A tryptophan carried on a loop marks one side of the site considered here on HET-E-1, a vegetative incompatibility protein from Sordariomycetes fungi. Helices and strands supply the rest of the surface, which faced a three-helix minibinder of 71 residues. Every structure and every effect on binding described here was computed rather than measured.

Target sequence: MRLINVNTGSLETFFANIPPYAILSHTWGSDAEEVSYQDIQGGSTSKQGLGKLKFDGCCKQAKDDGYQYAWIDTCCIDNTNSVEVGEAINSMYRWYKEAAICYAFLSDASSGIETTFRKSRWFTRGWTLQELLAPVKLNFYDKDWQFLNSRTKCQAGFVPSDGIS

Starting binder: DEVEAMLMIMAIRSMIRILLREMGEFSDEEIREYLKKVQKRLERMSEEELEEAIERVKEISREYLERKKNQ

Structure prediction before any mutation:
């Protein structure tokens, strides 16, 4: 598994003992020019644009949250290597599931448009006790990396940390 | 599980994005517009349907990569 070192912006490969990492979800509405594996390997993360802001914001948020590593699909997968692409697709759901935290970047949301966020069918579903036992944290951010909300799966008998119910 | 379903959707979108980039036949804009349609469909699926979608994308990508290897 290849991860971004959030302090250097460079890629590091792990075969076993995967360190805690944040994972970025690219959500709707987007924008532009993603930072790619080739951009990082070429030593050029100097692209200016929303893709660079998304990359830098992800690394900063992960660092601020106490993680040394982050995963972004466009950065961490070499699309010129068909074997690596096949392995990544087979592992993708496990990598989202095993992340310490997932950042949902909502590029078409702003801090003033909470109605669209709260009307998502995902937030109106009921919860079972089994759904509350998984140790995955999911944080939502707007296009300016402003915090919108979180969902944390709780261990049995503990209070959720977010203010939206 | 709401969080589990969201993680499945996020993974499926990444899988499809990476597969479409591997194909090399689509612009970033075309991939983005396709993923918007896919997102709407995935948001209506049950967890069981999402698990089936994960396996189907894996199957489609395996079939594509096998054909590419034989060309």
């Amino acid at each position: 598994m290849r991860l971004i070192n959030v302090n250097t912006g460079s890629l590091e490969t792990f075969f076993a003992n995967i360190p805690p990492y944040a994972i970025l979800s690219h959500t709707w509405g987007s924008d532009a020019e993603e930072v790619s594996y080739q951009d990082i390997q070429g030593g050029s993360t100097s692209k200016q644009g929303l893709g660079k802001l998304k990359f830098d914001g992800c690394c900063k948020q992960a660092k601020d949250d106490g993680y040394q590593y982050a995963w972004i699909d466009t950065c961490c997968i070499d699309n010129t290597n068909s074997v690596e692409v096949g392995e990544a697709i087979n592992s993708m759901y496990r990598w989202y599931k095993e992340a310490a935290i997932c950042y949902a970047f909502l590029s078409d949301a702003s801090s003033g448009i909470e109605t669209t966020f709260r009307k998502s069918r995902w937030f109106t579903r009921g919860w079972t006790l089994q759904e509350l036992l998984a140790p995955v944290k999911l944080n939502f951010y707007d296009k300016d990396w402003q915090f919108l909300n979180s969902r944390t799966k709780c261990q049995a008998g503990f209070v959720p940390s977010d203010g939206i119910s | 599980d709401e969080v589990e379903a969201m993680l499945m959707i996020m993974a499926i979108r990444s899988m499809i994005r990476i597969l479409l980039r591997e194909m090399g036949e689509f612009s970033d804009e075309e991939i983005r517009e396709y993923l918007k349609k896919v997102q709407k469909r995935l948001e209506r699926m049950s967890e069981e349907e999402l698990e089936e979608a994960i396996e189907r994308v894996k199957e489609i990508s395996r079939e594509y990569l096998e054909r590419k290897k034989n060309q």

The binder's first helix made most of the initial contacts, running from the target's K153, past Y93 and Y96, to V85 and S82. Each variant was built on the running best, at first the starting design, and compared with it. All edits are to the binder.

The first variant, L42I with S61F, came out behind in the prediction. Binder L42, on the second helix, had no steady target contact, while S61, on the third, lay against the target's I89. Phenylalanine may have been too bulky there, but the variant could not be placed reliably, and neither edit was tested alone.

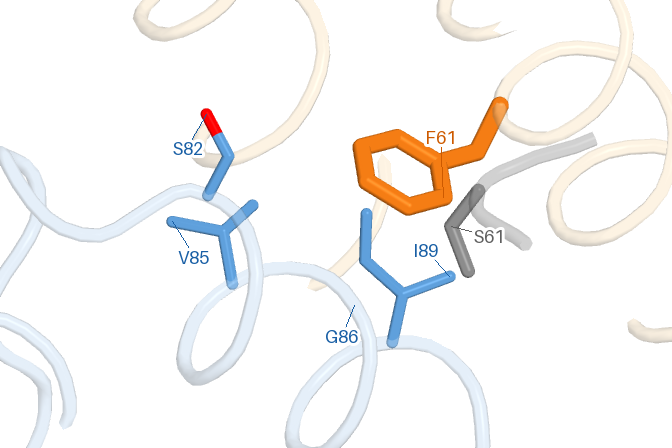
S61F near the target's V85, G86 and I89, with the old side chain in gray, the new one in orange and target residues in blue. Each close-up shows one of several predicted models, with close polar atoms joined by dashes; some don't hold up in repeat predictions, and the text doesn't count them.

L7V, R13V and S61I together were predicted to destabilize the complex greatly. On the first helix, L7 had rested on the target's C102 and V136, and R13 had hydrogen-bonded to the backbone of target H26. Valine has less reach than leucine and cannot form that bond, though no dependable model emerged to test either explanation.

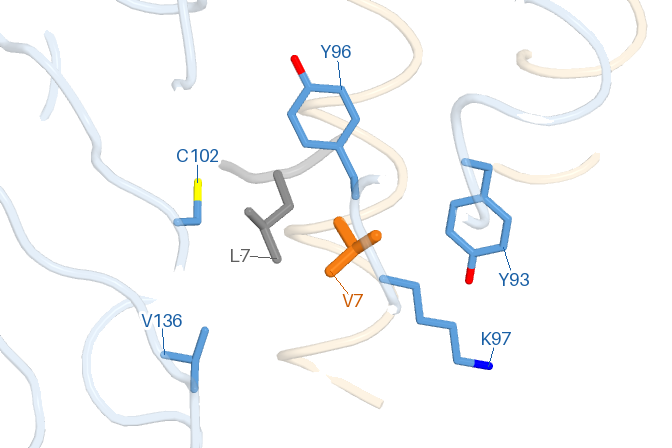
L7V among the target's Y93, Y96, K97, C102 and V136.

Combining A11N, E22Q and S61A proved far inferior by the score. Binder A11 had nestled against the target's M92, Y93 and Y96, and E22 had hydrogen-bonded to target S82. A larger, polar asparagine might fit poorly among those hydrophobic side chains, but the binding mode was uncertain and the cause unresolved.

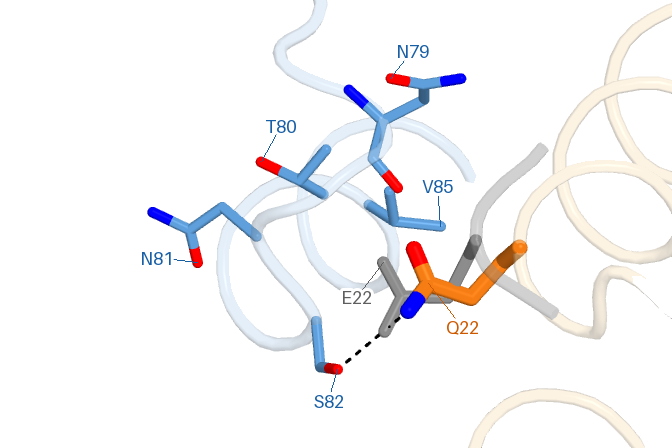
E22Q beside the target's N79, S82 and V85.

The set I9S, R44F and S61D was predicted to be very harmful. Of the original binder residues, only S61 had a steady contact, with the target's I89. Aspartate would put a charge beside that hydrocarbon, and serine at position 9 might weaken the binder's own packing. Without a trustworthy pose, both remained conjectures.

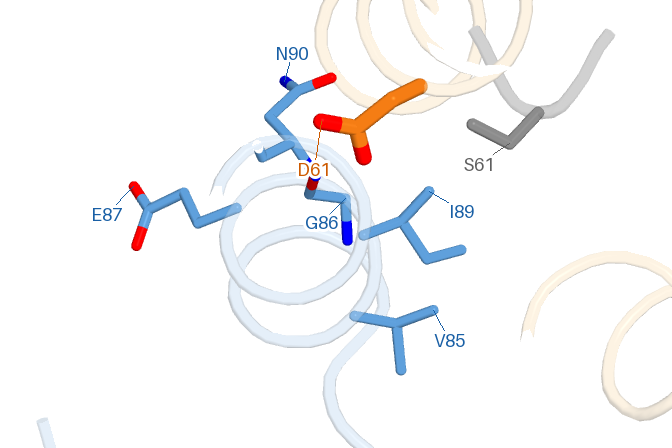
S61D near the target's G86, I89 and N90, with the variant laid onto the earlier design's pose.

A5K alone fell behind the running best in the prediction. This first-helix alanine had no persistent target partner, and the lysine variant found no clear placement, so contacts did not explain the loss.

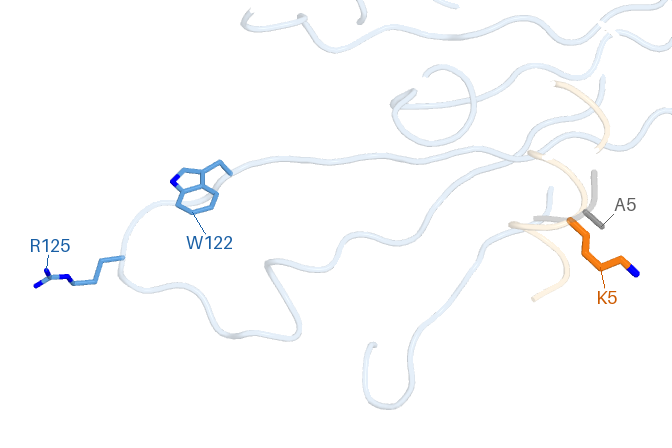
A5K with the target's W122 and R125.

The single edit L7G was predicted to destabilize the complex severely. It removed the side chain that had covered the target's C102 and V136, and no convincing pose remained. Glycine also favors helices poorly, so lost packing and a looser first helix could both have contributed.

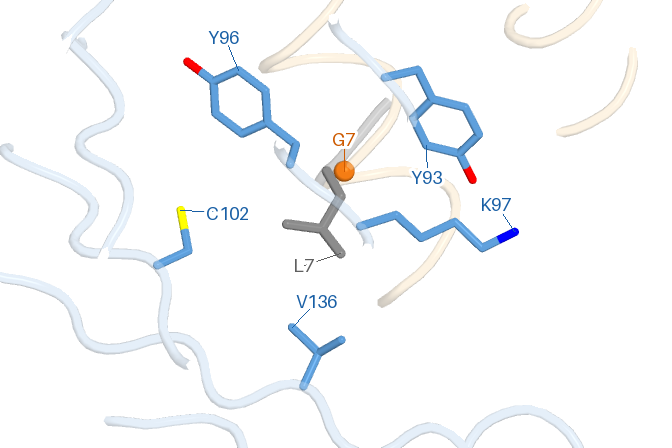
L7G near the target's Y96, C102 and V136, with the variant laid onto the earlier design's pose.

L65N was predicted to be harmless, though no improvement, and was not kept. On the third helix, leucine had leaned on the target's S82; asparagine only grazed S82 and G86, while binder K68 gained a hydrogen bond to S82. This edge of the interface apparently tolerated a polar residue.

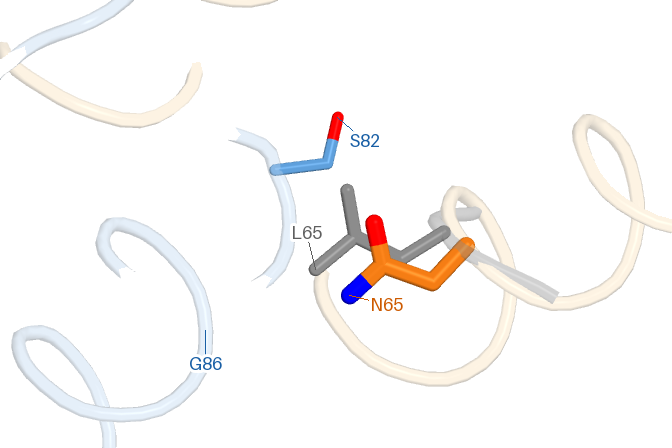
L65N beside the target's S82 and G86.

A variant carrying M10L, M15Y and L65F finished far behind in the prediction. Binder M10 had contacted the target's S25, Y96 and L138, M15 its I89 and M92, and L65 its S82. Replacing flexible methionines with branched or aromatic side chains may have spoiled the fit, but the new arrangement could not be modelled with confidence.

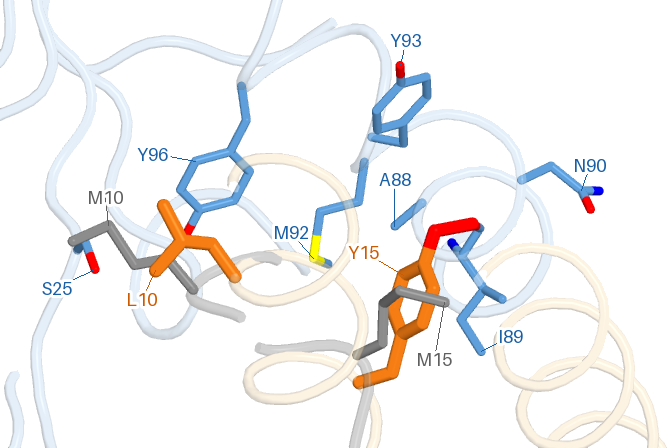
M10L and M15Y with the target's S25, I89, M92, Y93 and Y96.

R17Y, L19R and L35T were jointly far inferior by the score. Binder R17 had formed a salt bridge with the target's D73, L19 had brushed target I89, and L35 had no steady contact. Making both leucines polar may have disturbed the helical bundle, although no reliable structure was available to separate the effects.

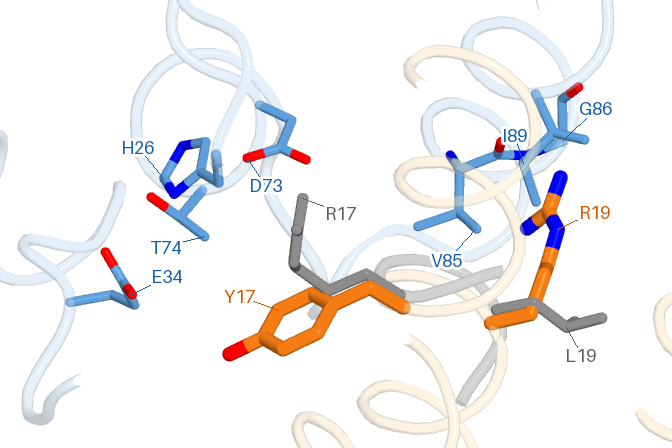
L19R and R17Y near the target's H26, D73, T74 and I89, with the variant laid onto the earlier design's pose.

E43M was predicted to stabilize the complex, and it became the running best. The second-helix glutamate had only skimmed the target's W28, and methionine made no steady target contact. Elsewhere, binder K58 gained a hydrogen bond to the backbone of target N90, while R13 lost its bond to target H26 and L65 its packing on target S82. These shifts did not clearly account for the gain.

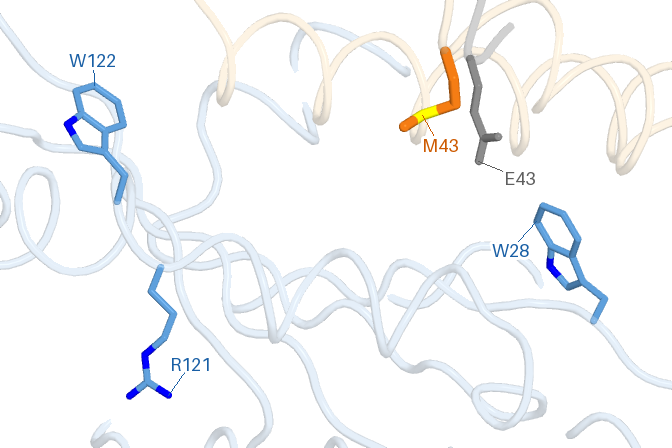
E43M with the target's W28, R121 and W122.

On this new background, V3A was predicted to be strongly harmful. Valine, near the start of the first helix, had packed against the target's R151 and K153, whereas alanine held on to neither. Gains elsewhere, including a restored bond from binder R13 to target H26, did not compensate. The valine probably secured this end of the helix against the hydrocarbon stems of those basic residues.

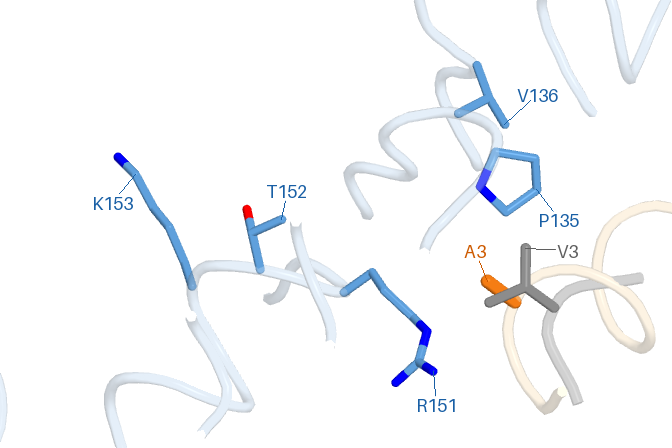
V3A near the target's V136, R151 and K153.

E4M, R17M and I18A together came out far behind in the prediction. Binder E4 had hydrogen-bonded to the target's Y93 and paired with its K153, R17 by then paired with target D31, and I18 covered target I77, V85 and I89. The edits removed both charges and much hydrophobic surface, and the poorly defined model could not show which mattered most.

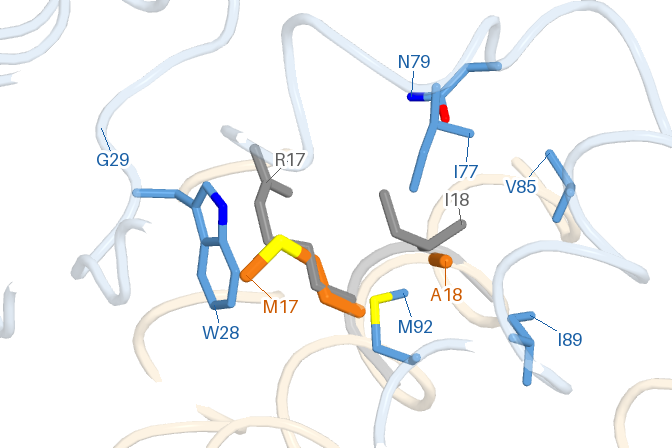
I18A and R17M near the target's W28, I77, V85 and I89, with the variant laid onto the earlier design's pose.

E22D was inferior by the score. The shorter acid kept the hydrogen bond to the target's S82 and the contact with V85, but no longer packed on S82. Since other binder residues gained contacts, the interface offered little explanation; aspartate's weaker preference for helices is one possibility.

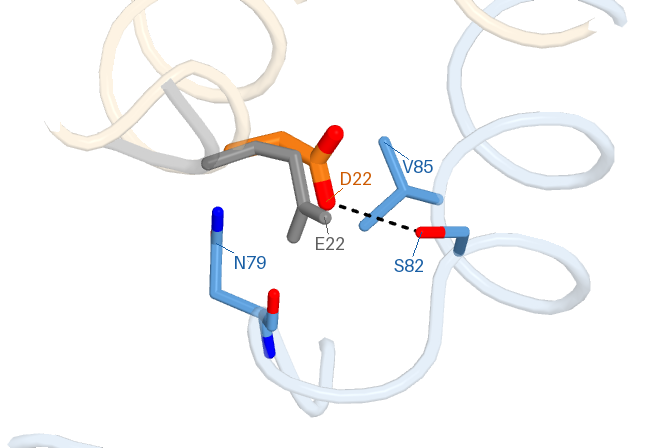
E22D beside the target's N79, S82 and V85.

M10F, E22A and L65I were predicted to stabilize the complex substantially, and all three passed into the running best. Binder F10 kept methionine's contacts with the target's S25, Y96 and L138 and reached C102 and A104 as well, suggesting that the ring filled this hydrophobic pocket more completely. Binder A22 gave up the hydrogen bond to target S82 but still touched V85, while I65 settled against S82. That bond was evidently dispensable here, although no single edit could be credited with the gain.

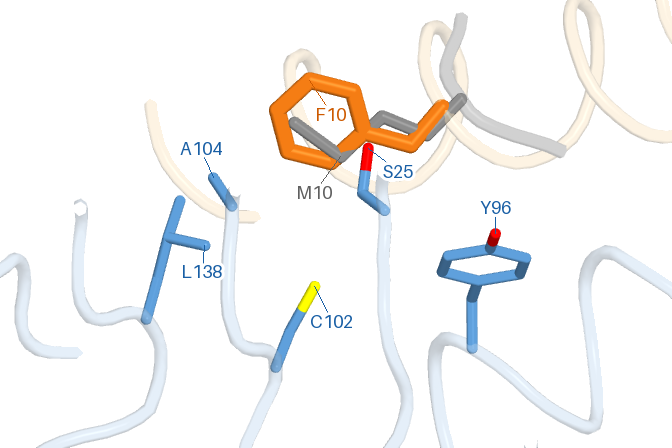
M10F among the target's S25, Y96, C102, A104 and L138.

The combination of E2Q, M8F and K36S was predicted to be markedly harmful. Binder E2 had lain on the target's W122 and formed a salt bridge with R151; glutamine lost both and touched W127 instead. Binder F8 packed on target Y93 as methionine had, and position 36 had no steady contact before or after. The lost charge pair was a plausible cause, but it was not isolated.

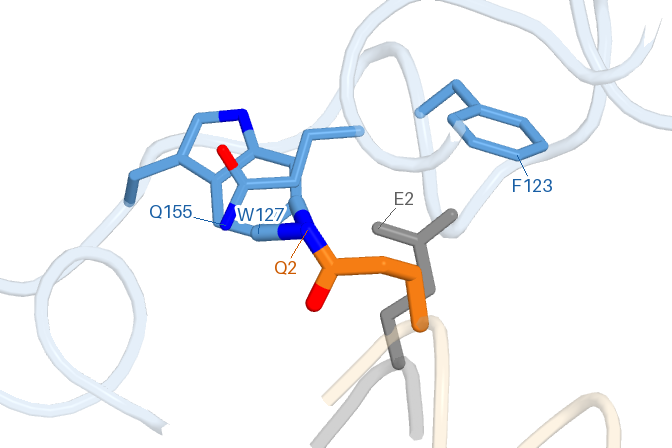
E2Q near the target's F123, W127 and Q155, with the old binder laid onto the new pose.

M15Q with R21I came out behind in the prediction. Binder Q15 retained the packing on the target's I89 and M92 and added a hydrogen bond to the I89 backbone. Binder I21 touched target N79 but could not replace arginine's salt bridge to D31. Losing that pair, or placing an amide on a hydrophobic patch, may have outweighed the new bond.

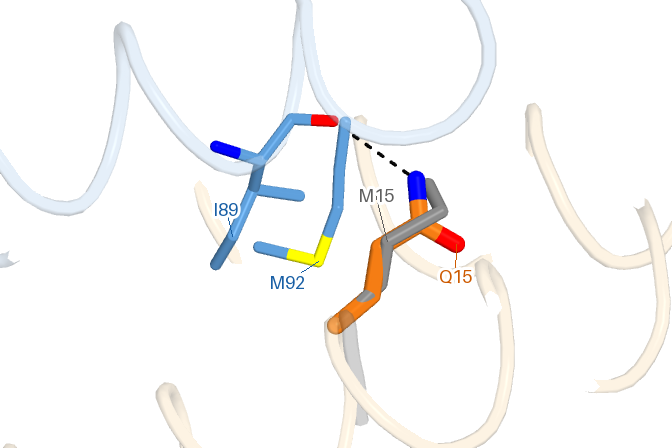
M15Q against the target's I89 and M92.

R17Y paired with I18T was superior by the score and became the running best. Binder R17 had rested on the target's W28; tyrosine kept that contact and added T74. Binder T18 stayed on target I77, trading isoleucine's contacts with D73 and V85 for I89. An aromatic ring plausibly suited the tryptophan, though the credit belonged to the pair. The earlier poor result with R17Y may therefore have reflected its companion edits or the different background.

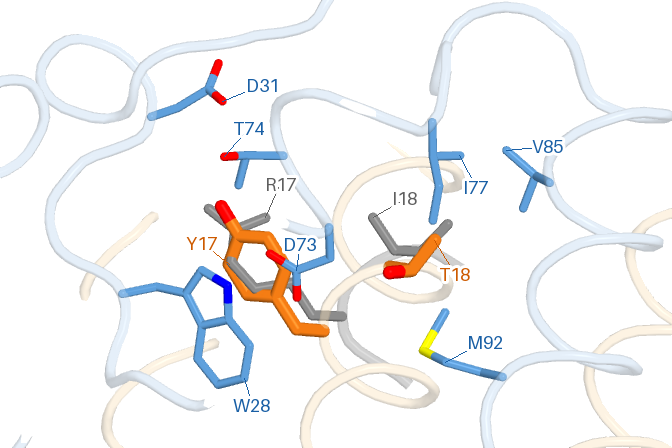
I18T and R17Y near the target's W28, D73, T74, I77 and V85.

R13F with M15Y was predicted to destabilize the complex sharply. Binder R13 had hydrogen-bonded to the target's S25 and the H26 backbone, which a phenylalanine side chain cannot do, and M15 had packed on target I89 and M92. The variant's placement was unreliable. Both variants containing M15Y fared badly, but neither tested it alone.

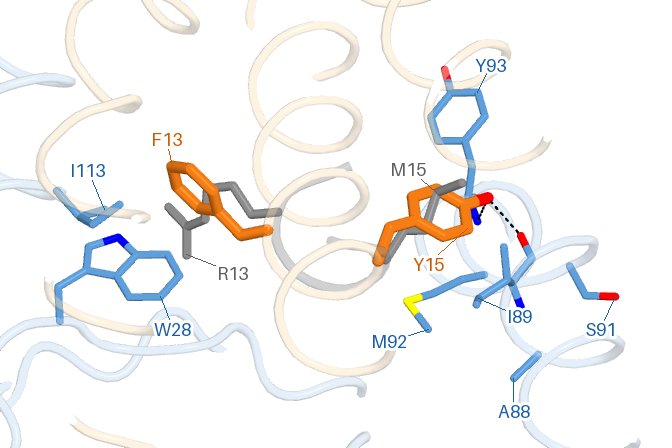
M15Y and R13F near the target's W28, I89, M92 and Y93.

The best design overall carried M10F, R17Y, I18T, E22A, E43M and L65I. It was far superior to the start by the score, and its interface was predicted with confidence.

Final binder: DEVEAMLMIFAIRSMIYTLLRAMGEFSDEEIREYLKKVQKRLMRMSEEELEEAIERVKEISREYIERKKNQ

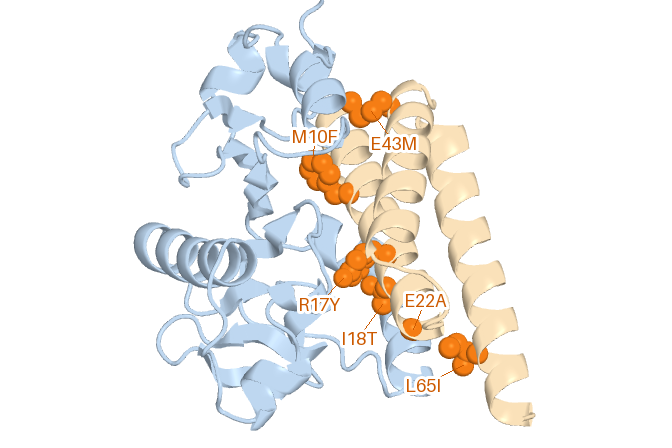
The whole final complex, with the target in pale blue, the binder in pale orange and side chains that differ from the start as orange spheres.

For this target, the predictions favored a first helix with a well-filled hydrophobic face. The clearest evidence supported the binder's V3, against the target's R151 and K153, and its L7, against C102. Evidence from combined edits favored an aromatic ring at binder position 10, in the pocket around target Y96, A104 and L138, and another at 17, beside W28. It was also consistent with keeping A11 small against the target's tyrosines and M15 flexible over I89 and M92. Threonine and alanine sufficed at binder positions 18 and 22, and methionine was preferred to glutamate at 43, where it packed on target F117 and W122 in the final model.

Polar partners flanked this face, though none was tested alone. In the final model, binder E2 paired with the target's R121 and R125, E4 with K97, and R21 with D31, while R13 hydrogen-bonded to S25 and the H26 backbone. The predictions argued against trimming binder position 3 or 7, against lysine at 5 or aspartate at 22, and, less certainly, against tyrosine at 15 or removing those flanking charges.